# Shaping a nanobody against a PadR-family protein

The target is a bacterial transcription regulator PadR N-terminal domain-containing protein.

Target sequence: MVNKISSDLLRGHTDTIILKLLQSGDKYGYEISKLIHANSGGEYELKEATMYSSLKRLEHDGNITSYWGDETQGGRRKYYKVTARGRETYELNKENWESAKRILDHLL

Starting nanobody (VHH), numbered sequentially along the chain: DVQLVESGGGLVQPGGSLRLSCAASGRTDSIFTMGWFRQAPGKEREFIGAINVFIGDKYYAVSEKGRFTISRDNSKNTLYLQMNSLRPEDTAVYYCAAIKDDLFNDNPSDYDYWGQGTLVTVSS

Co-folded model of the target and the binder:
Amino acid sequence: MVNKISSDLLRGHTDTIILKLLQSGDKYGYEISKLIHANSGGEYELKEATMYSSLKRLEHDGNITSYWGDETQGGRRKYYKVTARGRETYELNKENWESAKRILDHLL
Amino acid sequence: DVQLVESGGGLVQPGGSLRLSCAASGRTDSIFTMGWFRQAPGKEREFIGAINVFIGDKYYAVSEKGRFTISRDNSKNTLYLQMNSLRPEDTAVYYCAAIKDDLFNDNPSDYDYWGQGTLVTVSS
């Protein structure tokens, strides 16, 4: 799979992307990976190591929590859930992005 | 595209210990889960346990509590099985397996890649 956009342009946004995905419900790692690829129209594939590094950081900072799903759902999966703090982080990050976008639109 | 090679099997006396290794090579970047199975003569393949290769979370079969420990060396891309207090009934071929999903499952048919196995014999 080849990324069609420079990773430098998406650098620093992985945490925000994951927080956005978790707004719609708790998800496991492989599911997050698939959704990022699908939601980008197949133009971006987040590497698994990068995704898990982001999940670790988000949990350490209190933006998400994790728990094990039960076996009635086809085996055990580790689920991630956004916290109240994580929702606040997402909103701040999105506001900062909208400001950055507006600035760049005027300069470019 | 992924190759798994087990090593470290051999003959050991009851009560002894053995550490098995599984070296992974090839296109390993999409492997989420690695695990150990064993198959005694005339028996079905039995799940021992698995680990998420990125975050290190582990899951063991209920029957294997306390004697076997799974670990991984990310720098060598190697999975280990430490087996302690070995008994004759632990005699089996031990297999390393991997899956492209972060699912912890005891069903062999869900694993995408398998090693050739390494024989462990526990006998006086």
């Amino acid at each position: 799979m080849v990324n069609k956009i420079s990773s430098d342009l998406l650098r620093g946004h992985t945490d925000t992307i994951i927080l956005k995905l978790l707004q719609s419900g708790d998800k496991y790692g492989y599911e997050i990976s698939k959704l990022i690829h699908a939601n980008s129209g197949g133009e971006y594939e987040l590497k698994e190591a990068t995704m898990y590094s982001s999940l670790k950081r988000l949990e350490h900072d209190g933006n998400i929590t994790s728990y094990w799903g039960d076996e009635t759902q086809g085996g055990r999966r580790k689920y991630y859930k956004v916290t109240a703090r994580g929702r606040e982080t997402y909103e701040l990050n999105k506001e900062n992005w909208e400001s950055a976008k507006r600035i760049l639109d005027h300069l470019l | 595209d992924v190759q798994l090679v087990e090593s470290g099997g051999g003959l050991v006396q009851p009560g002894g210990s053995l550490r098995l290794s599984c070296a992974a090579s090839g296109r390993t970047d999409s492997i989420f889960t690695m695990g150990w199975f064993r198959q005694a003569p005339g028996k079905e393949r039995e799940f021992i346990g698995a680990i998420n290769v990125f975050i290190g979370d582990k899951y063991y079969a209920v029957s294997e509590k306390g004697r076997f420990t799974i670990s991984r060396d990310n720098s060598k891309n190697t999975l280990y099985l430490q087996m302690n207090s070995l008994r004759p009934e632990d005699t089996a071929v031990y297999y390393c397996a991997a899956i492209k999903d972060d699912l912890f499952n005891d069903n062999p048919s869900d694993y995408d890649y398998w090693g050739q196995g390494t024989l462990v014999t526990v006998s006086s």

All structures and binding outcomes here are computed predictions, with no experiments behind them.

## The CDR3 loop

Would L103H in the binder help or hurt the interaction with the target? Neither, really, according to the prediction, so the starting design remains the baseline. L103 rests against target G75 and R77, while histidine rests against R76 and R77. Both find a place along the same target loop, which may explain the even trade.

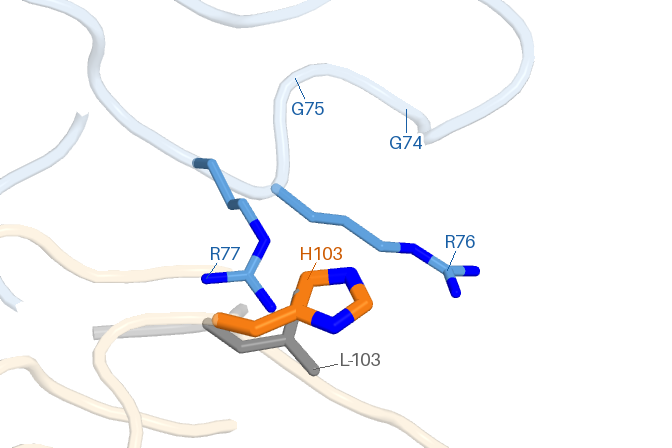
Binder substitution L103H, with the old side chain gray, the new one orange, and target G74, G75, R76 and R77 blue. The close-ups each come from a single predicted structure, whose polar contacts are dashed; the text follows the consensus of the predictions, so the two can differ.

Is the D102Q variant better, worse, or the same as the baseline? It is predicted to bind worse. Binder D102 hydrogen-bonds to target Y52 and the backbone of G29 and Y30, and forms a salt bridge with R77. Glutamine is longer and neutral, so it probably fits this network poorly, although the variant cannot be placed reliably enough to read its contacts.

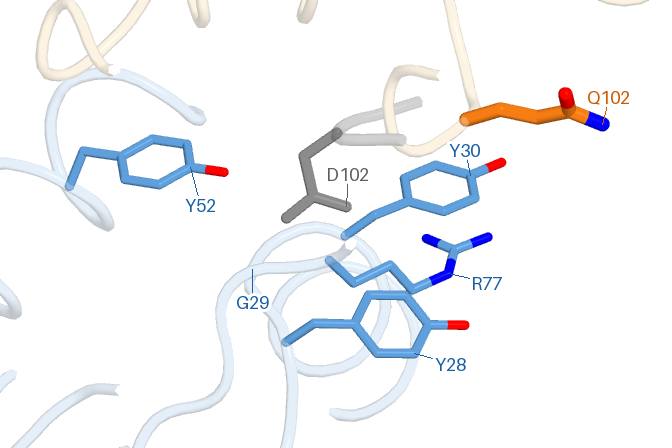
D102Q laid onto the earlier design's pose, beside target Y28, G29, Y30, Y52 and R77.

What happens to binding in the D102Y variant? It is expected to go down, and D102 stays. This variant's position on the target is also uncertain. A bulky, uncharged ring is plausibly a poor replacement for a small carboxylate that engages both the target backbone and R77.

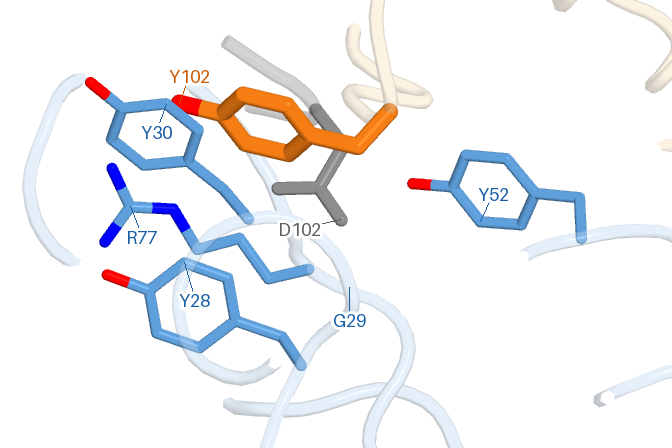
D102Y with target Y28, G29, Y30, Y52 and R77.

Would F104L help or hurt? It helps greatly in the prediction, and the variant becomes the baseline. Binder F104 lies against target W68 and R76, and its backbone hydrogen-bonds to that of R76. Leucine keeps the W68 contact and the hydrogen bond but gives up the packing against R76. The contacts alone do not explain so large a gain; perhaps the smaller, more flexible side chain fits more easily beside the tryptophan.

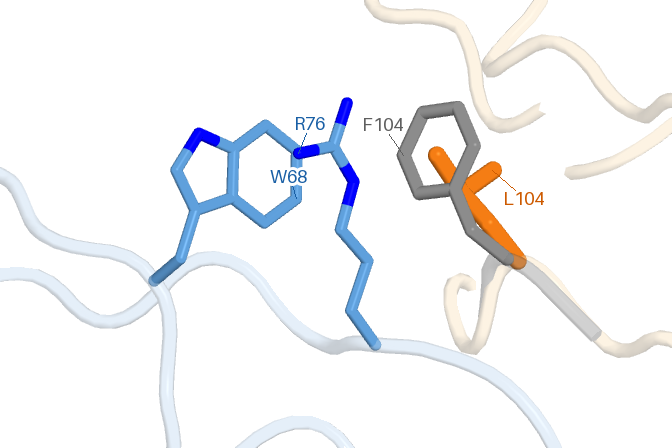
F104L beside target W68 and R76.

## Contacts from CDR1 and CDR2

Is F32Y better, worse, or the same for binding? Better, as modelled, and it joins F104L in the baseline. Binder F32, in CDR1, sits against Y30, E48 and Y52 on the target's helices. Tyrosine preserves all of this and adds a hydrogen bond to E48. Its hydroxyl probably accounts for the gain by giving the acidic side chain a partner without sacrificing the ring.

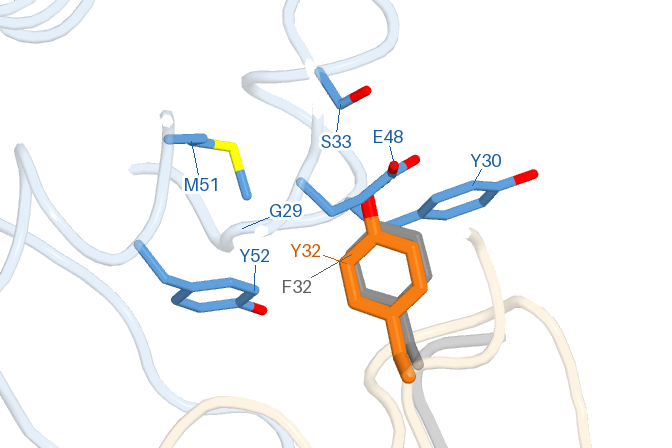
F32Y among target residues including Y30, E48 and Y52.

What happens to binding with D57Y? Predicted binding drops, so D57 is kept. This CDR2 aspartate touches W68 and forms a salt bridge with K78, both on the target's strands. Tyrosine still touches W68 but cannot pair charges with the lysine. Binder I55 gains a contact with target K78, which apparently does not make up the loss.

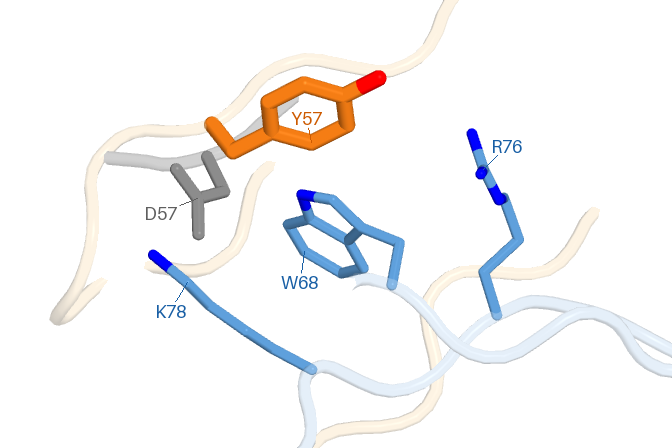
D57Y with target W68, R76 and K78.

## CDR3 and the target's glycine- and arginine-rich loop

Would D102M help or hurt the interaction? It is predicted to hurt badly. In the baseline, binder D102 holds the backbone of target G29 and Y30 and pairs with R77. The methionine variant has no dependable modelled arrangement, so the explanation rests on chemistry: a largely nonpolar side chain is unlikely to replace either the hydrogen bonds or the charge.

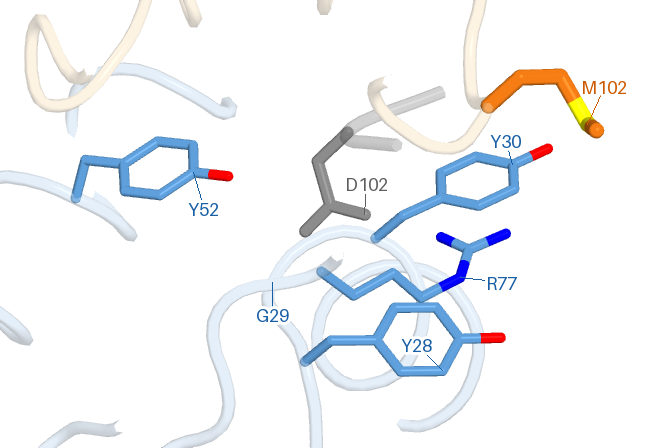
D102M laid onto the earlier design's pose, near target Y28, G29, Y30, Y52 and R77.

Is D101N better, worse, or the same as the baseline? Far worse, by prediction. Binder D101 leans on target Y30 and forms its own salt bridge with R77. Asparagine keeps the Y30 contact but loses the bridge. Because the two side chains are nearly the same size and shape, the comparison points to the negative charge as the important feature.

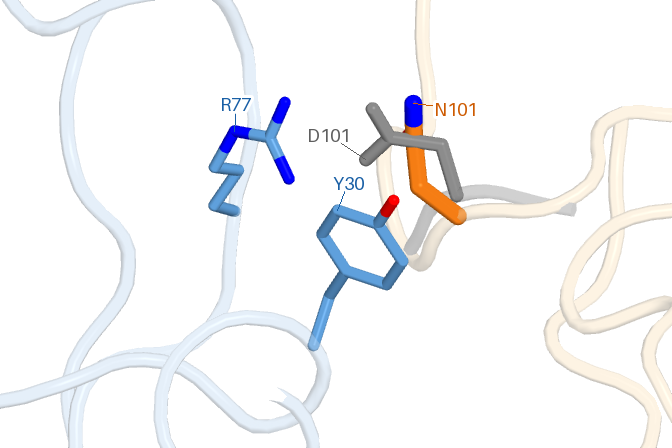
D101N beside target Y30 and R77.

What happens to binding in the D106Q variant? It is expected to go up, and the substitution is carried forward. Binder D106 simply rests against target G74, whereas Q106 also makes a backbone-to-backbone hydrogen bond with it. Elsewhere, binder Y59 gains a hydrogen bond to target E71. Since the bond to G74 uses main-chain atoms, glutamine may act indirectly, by letting the two loops settle together.

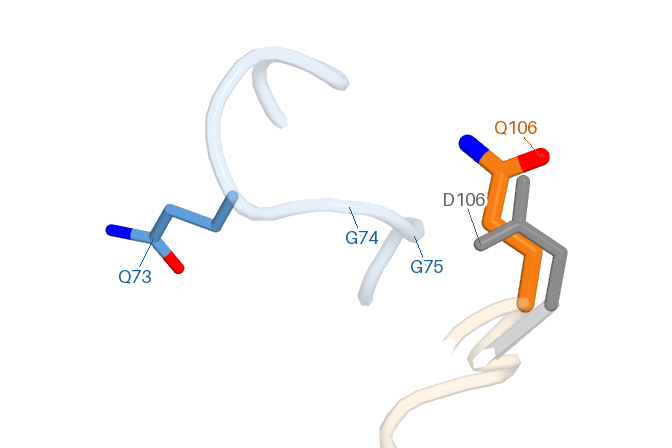
D106Q alongside target Q73, G74 and G75.

Would D101S help or hurt? It hurts predicted binding severely. Serine still touches target Y30, but the salt bridge to R77 is gone. Hydrogen bonds from binder S30, N52 and Q106 to target E48, Y52 and G74, respectively, also vanish, although binder D102 gains one to target Y52. Removing the charge may unsettle the interface well beyond this position.

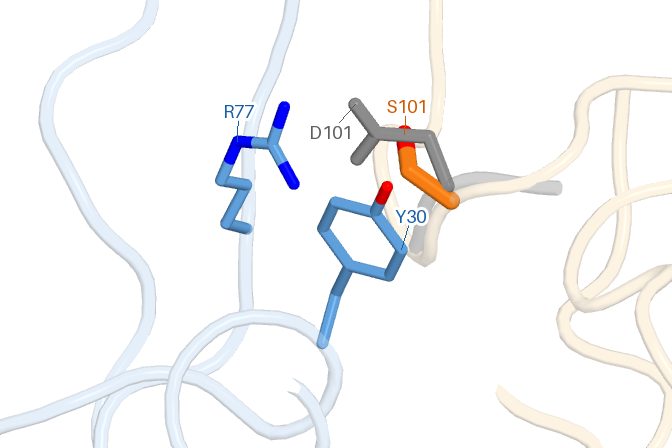
D101S with target Y30 and R77.

Does D101T leave binding better, worse, or the same? Far worse in the model, so aspartate remains. Threonine touches target Y30 and even hydrogen-bonds to R77, but that neutral bond seems no substitute for a salt bridge. Binder S30 and N52 lose their hydrogen bonds, as does the backbone of binder K58 with target R76, while binder D102 again picks up one to target Y52.

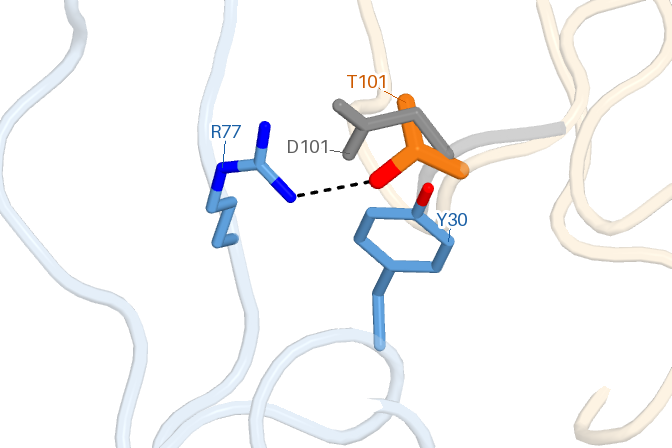
D101T next to target Y30 and R77.

What happens to binding when L104F restores the starting residue? It falls steeply in the prediction. Both binder residues touch target W68 and keep the backbone bond to R76, so the visible differences lie elsewhere. Binder S30, N52 and K58 lose their hydrogen bonds to the target, and D102 gains one to target Y52. As in the earlier round here, leucine is favored, possibly because the larger ring shifts how the nanobody sits.

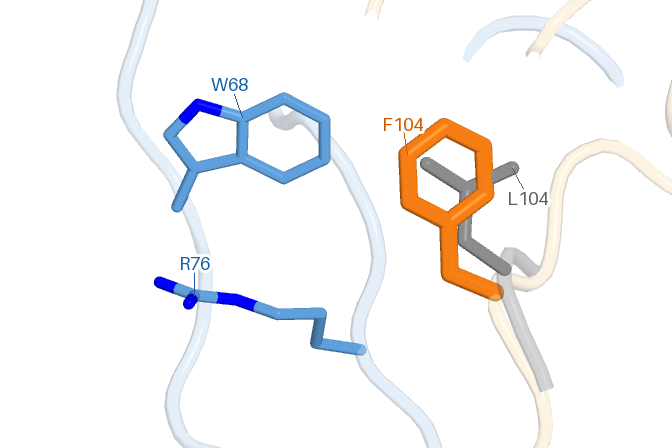
L104F with target W68 and R76.

Would L103V help or hurt? Neither, as computed, and leucine stays. Binder L103 now lies along target G75, R76 and R77, and the shorter valine reaches only G75 and R77. Together with the histidine round, this suggests that the exact packing at position 103 matters little.

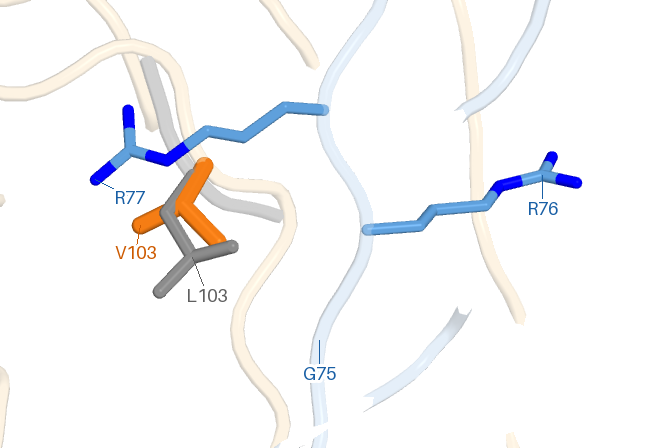
L103V alongside target G75, R76 and R77.

Is L104E better, worse, or the same as the baseline? Its predicted binding is far worse. Glutamate keeps the contact with target W68 and the backbone bond to R76, and adds a salt bridge to R76. Binder N105 also settles against target G75, but binder S30 and N52 lose their hydrogen bonds. Drawing a charge out of water to sit beside tryptophan may cost more than the new bridge repays.

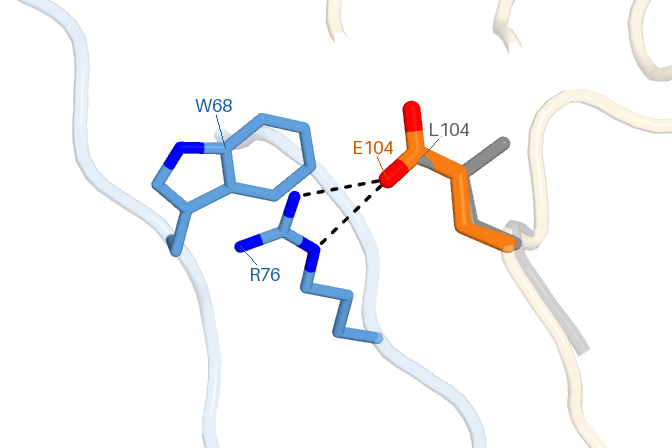
L104E next to target W68 and R76.

What happens to binding with N105S? It is predicted to rise, and S105 enters the baseline. Asparagine and serine both only graze target G74 and G75, so their own contacts do not explain the result. Binder N107 gains a hydrogen bond to the backbone of target Q73, while binder Y59 loses its bond and packing with target E71. The smaller residue may allow CDR3 to adopt a more favorable shape.

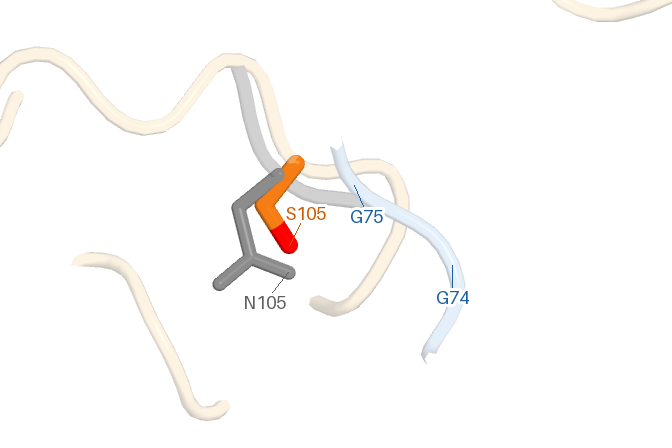
N105S near target G74 and G75.

## Positions flanking the CDR1 and CDR2 contacts

Would T33V help or hurt? Neither, in the prediction, so threonine is retained. Binder position 33 makes no lasting contact with the target as either residue. Exchanging a hydroxyl for a methyl group preserves the shape and apparently matters little to the interface.

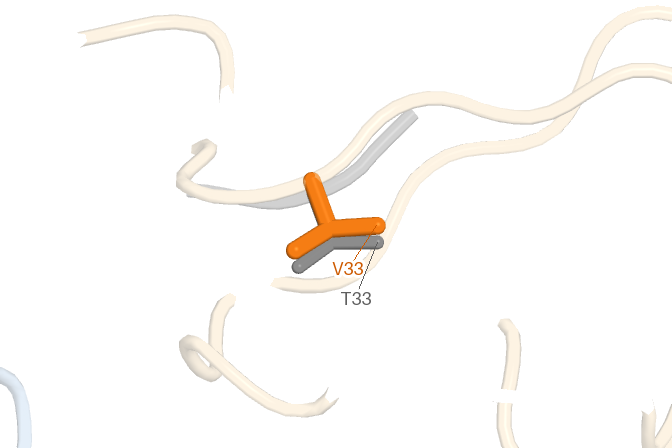
Binder substitution T33V, with no target residue close enough to be drawn.

Is K58T better, worse, or the same for binding? About the same, as modelled, and the baseline keeps lysine. Binder K58 hydrogen-bonds to target R76 through its backbone, and threonine does likewise. A contact made by the main chain can survive a change of side chain, which probably explains the tolerance.

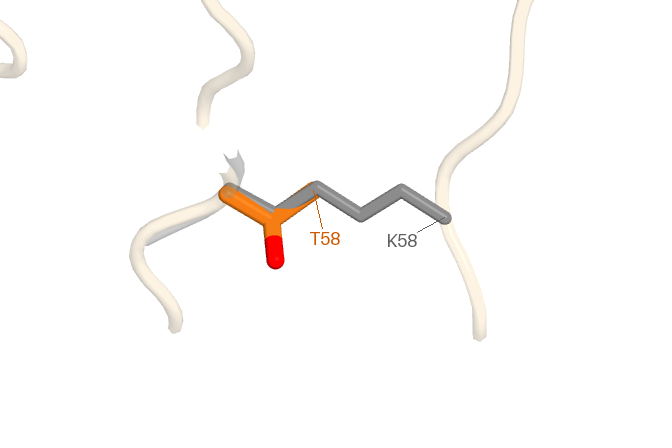
Binder substitution K58T, with no target residue near enough to be shown.

## Around target Y30

What happens to binding in the D101G variant? It is expected to drop sharply. With no side chain, glycine scarcely reaches target Y30 and cannot form the bridge to R77, and binder N52 loses its hydrogen bond to target Y52. Added flexibility may contribute, but the missing charge is what glycine shares with asparagine, serine and threonine here.

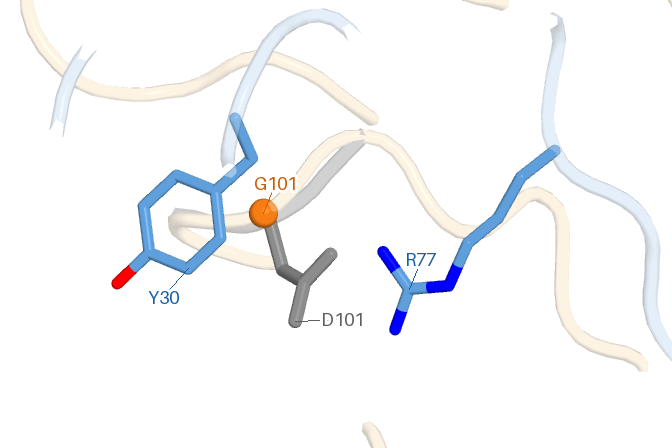
D101G with target Y30 and R77.

Would Y32R help or hurt the interaction? It hurts greatly in the prediction, and binder Y32 stays. Arginine still lies against target Y30, E48 and Y52, now with a salt bridge to E48 and hydrogen bonds to S33 and Y52. Binder D102 gains a bond to target Y52 but leaves target Y28, and binder N52 loses its bond to target Y52. These contacts do not readily explain the large loss; a flat, rigid ring may suit this surface better than a long, charged chain.

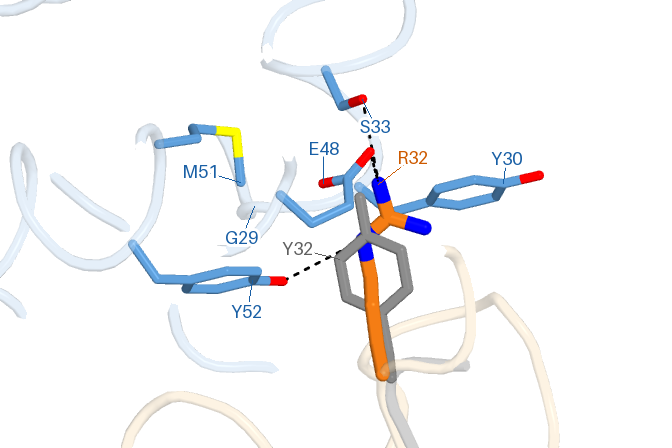
Y32R among target residues including Y30, S33, E48 and Y52.

## The whole interface

The best design overall carries F32Y/F104L/N105S/D106Q. It is predicted to bind far better than the starting nanobody, and its interface is modelled with confidence.

Its sequence: DVQLVESGGGLVQPGGSLRLSCAASGRTDSIYTMGWFRQAPGKEREFIGAINVFIGDKYYAVSEKGRFTISRDNSKNTLYLQMNSLRPEDTAVYYCAAIKDDLLSQNPSDYDYWGQGTLVTVSS

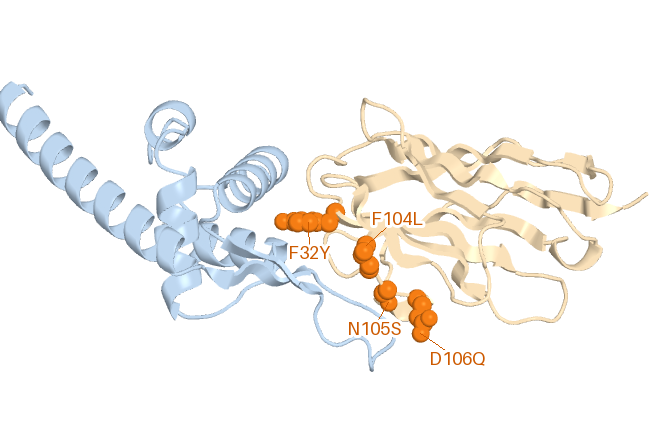
The final complex, with the target pale blue, the binder pale orange, and side chains that differ from the start as orange spheres.

The predictions favor a binder that meets target R77 with aspartates at both 101 and 102. D101 also rests on target Y30, and D102 holds the backbone of target G29 and Y30. Every replacement tried at either position removes the charge and lowers predicted binding. Aspartate is likewise preferred to tyrosine at binder position 57, opposite target K78.

On the target's helices, the favored residue at binder position 32 is tyrosine, which combines ring packing with a hydrogen bond to target E48. Binder N52, F54 and I55 also gather around target Y52, though no substitutions test them. Beside target W68, position 104 does best with the moderate, nonpolar bulk of leucine.

Along the target loop from Q73 to R76, the hydrogen bonds involve backbone atoms, and the predictions favor binder S105 and Q106, perhaps for the loop shape they allow. Binder positions 33, 58 and 103 tolerate the substitutions tried. The choices to avoid are neutral residues at 101 or 102, tyrosine at 57, phenylalanine or glutamate at 104, and arginine at 32. E104 and R32 each add a salt bridge yet sharply lower predicted binding, so a nearby opposite charge is not reason enough to replace a side chain that already fits.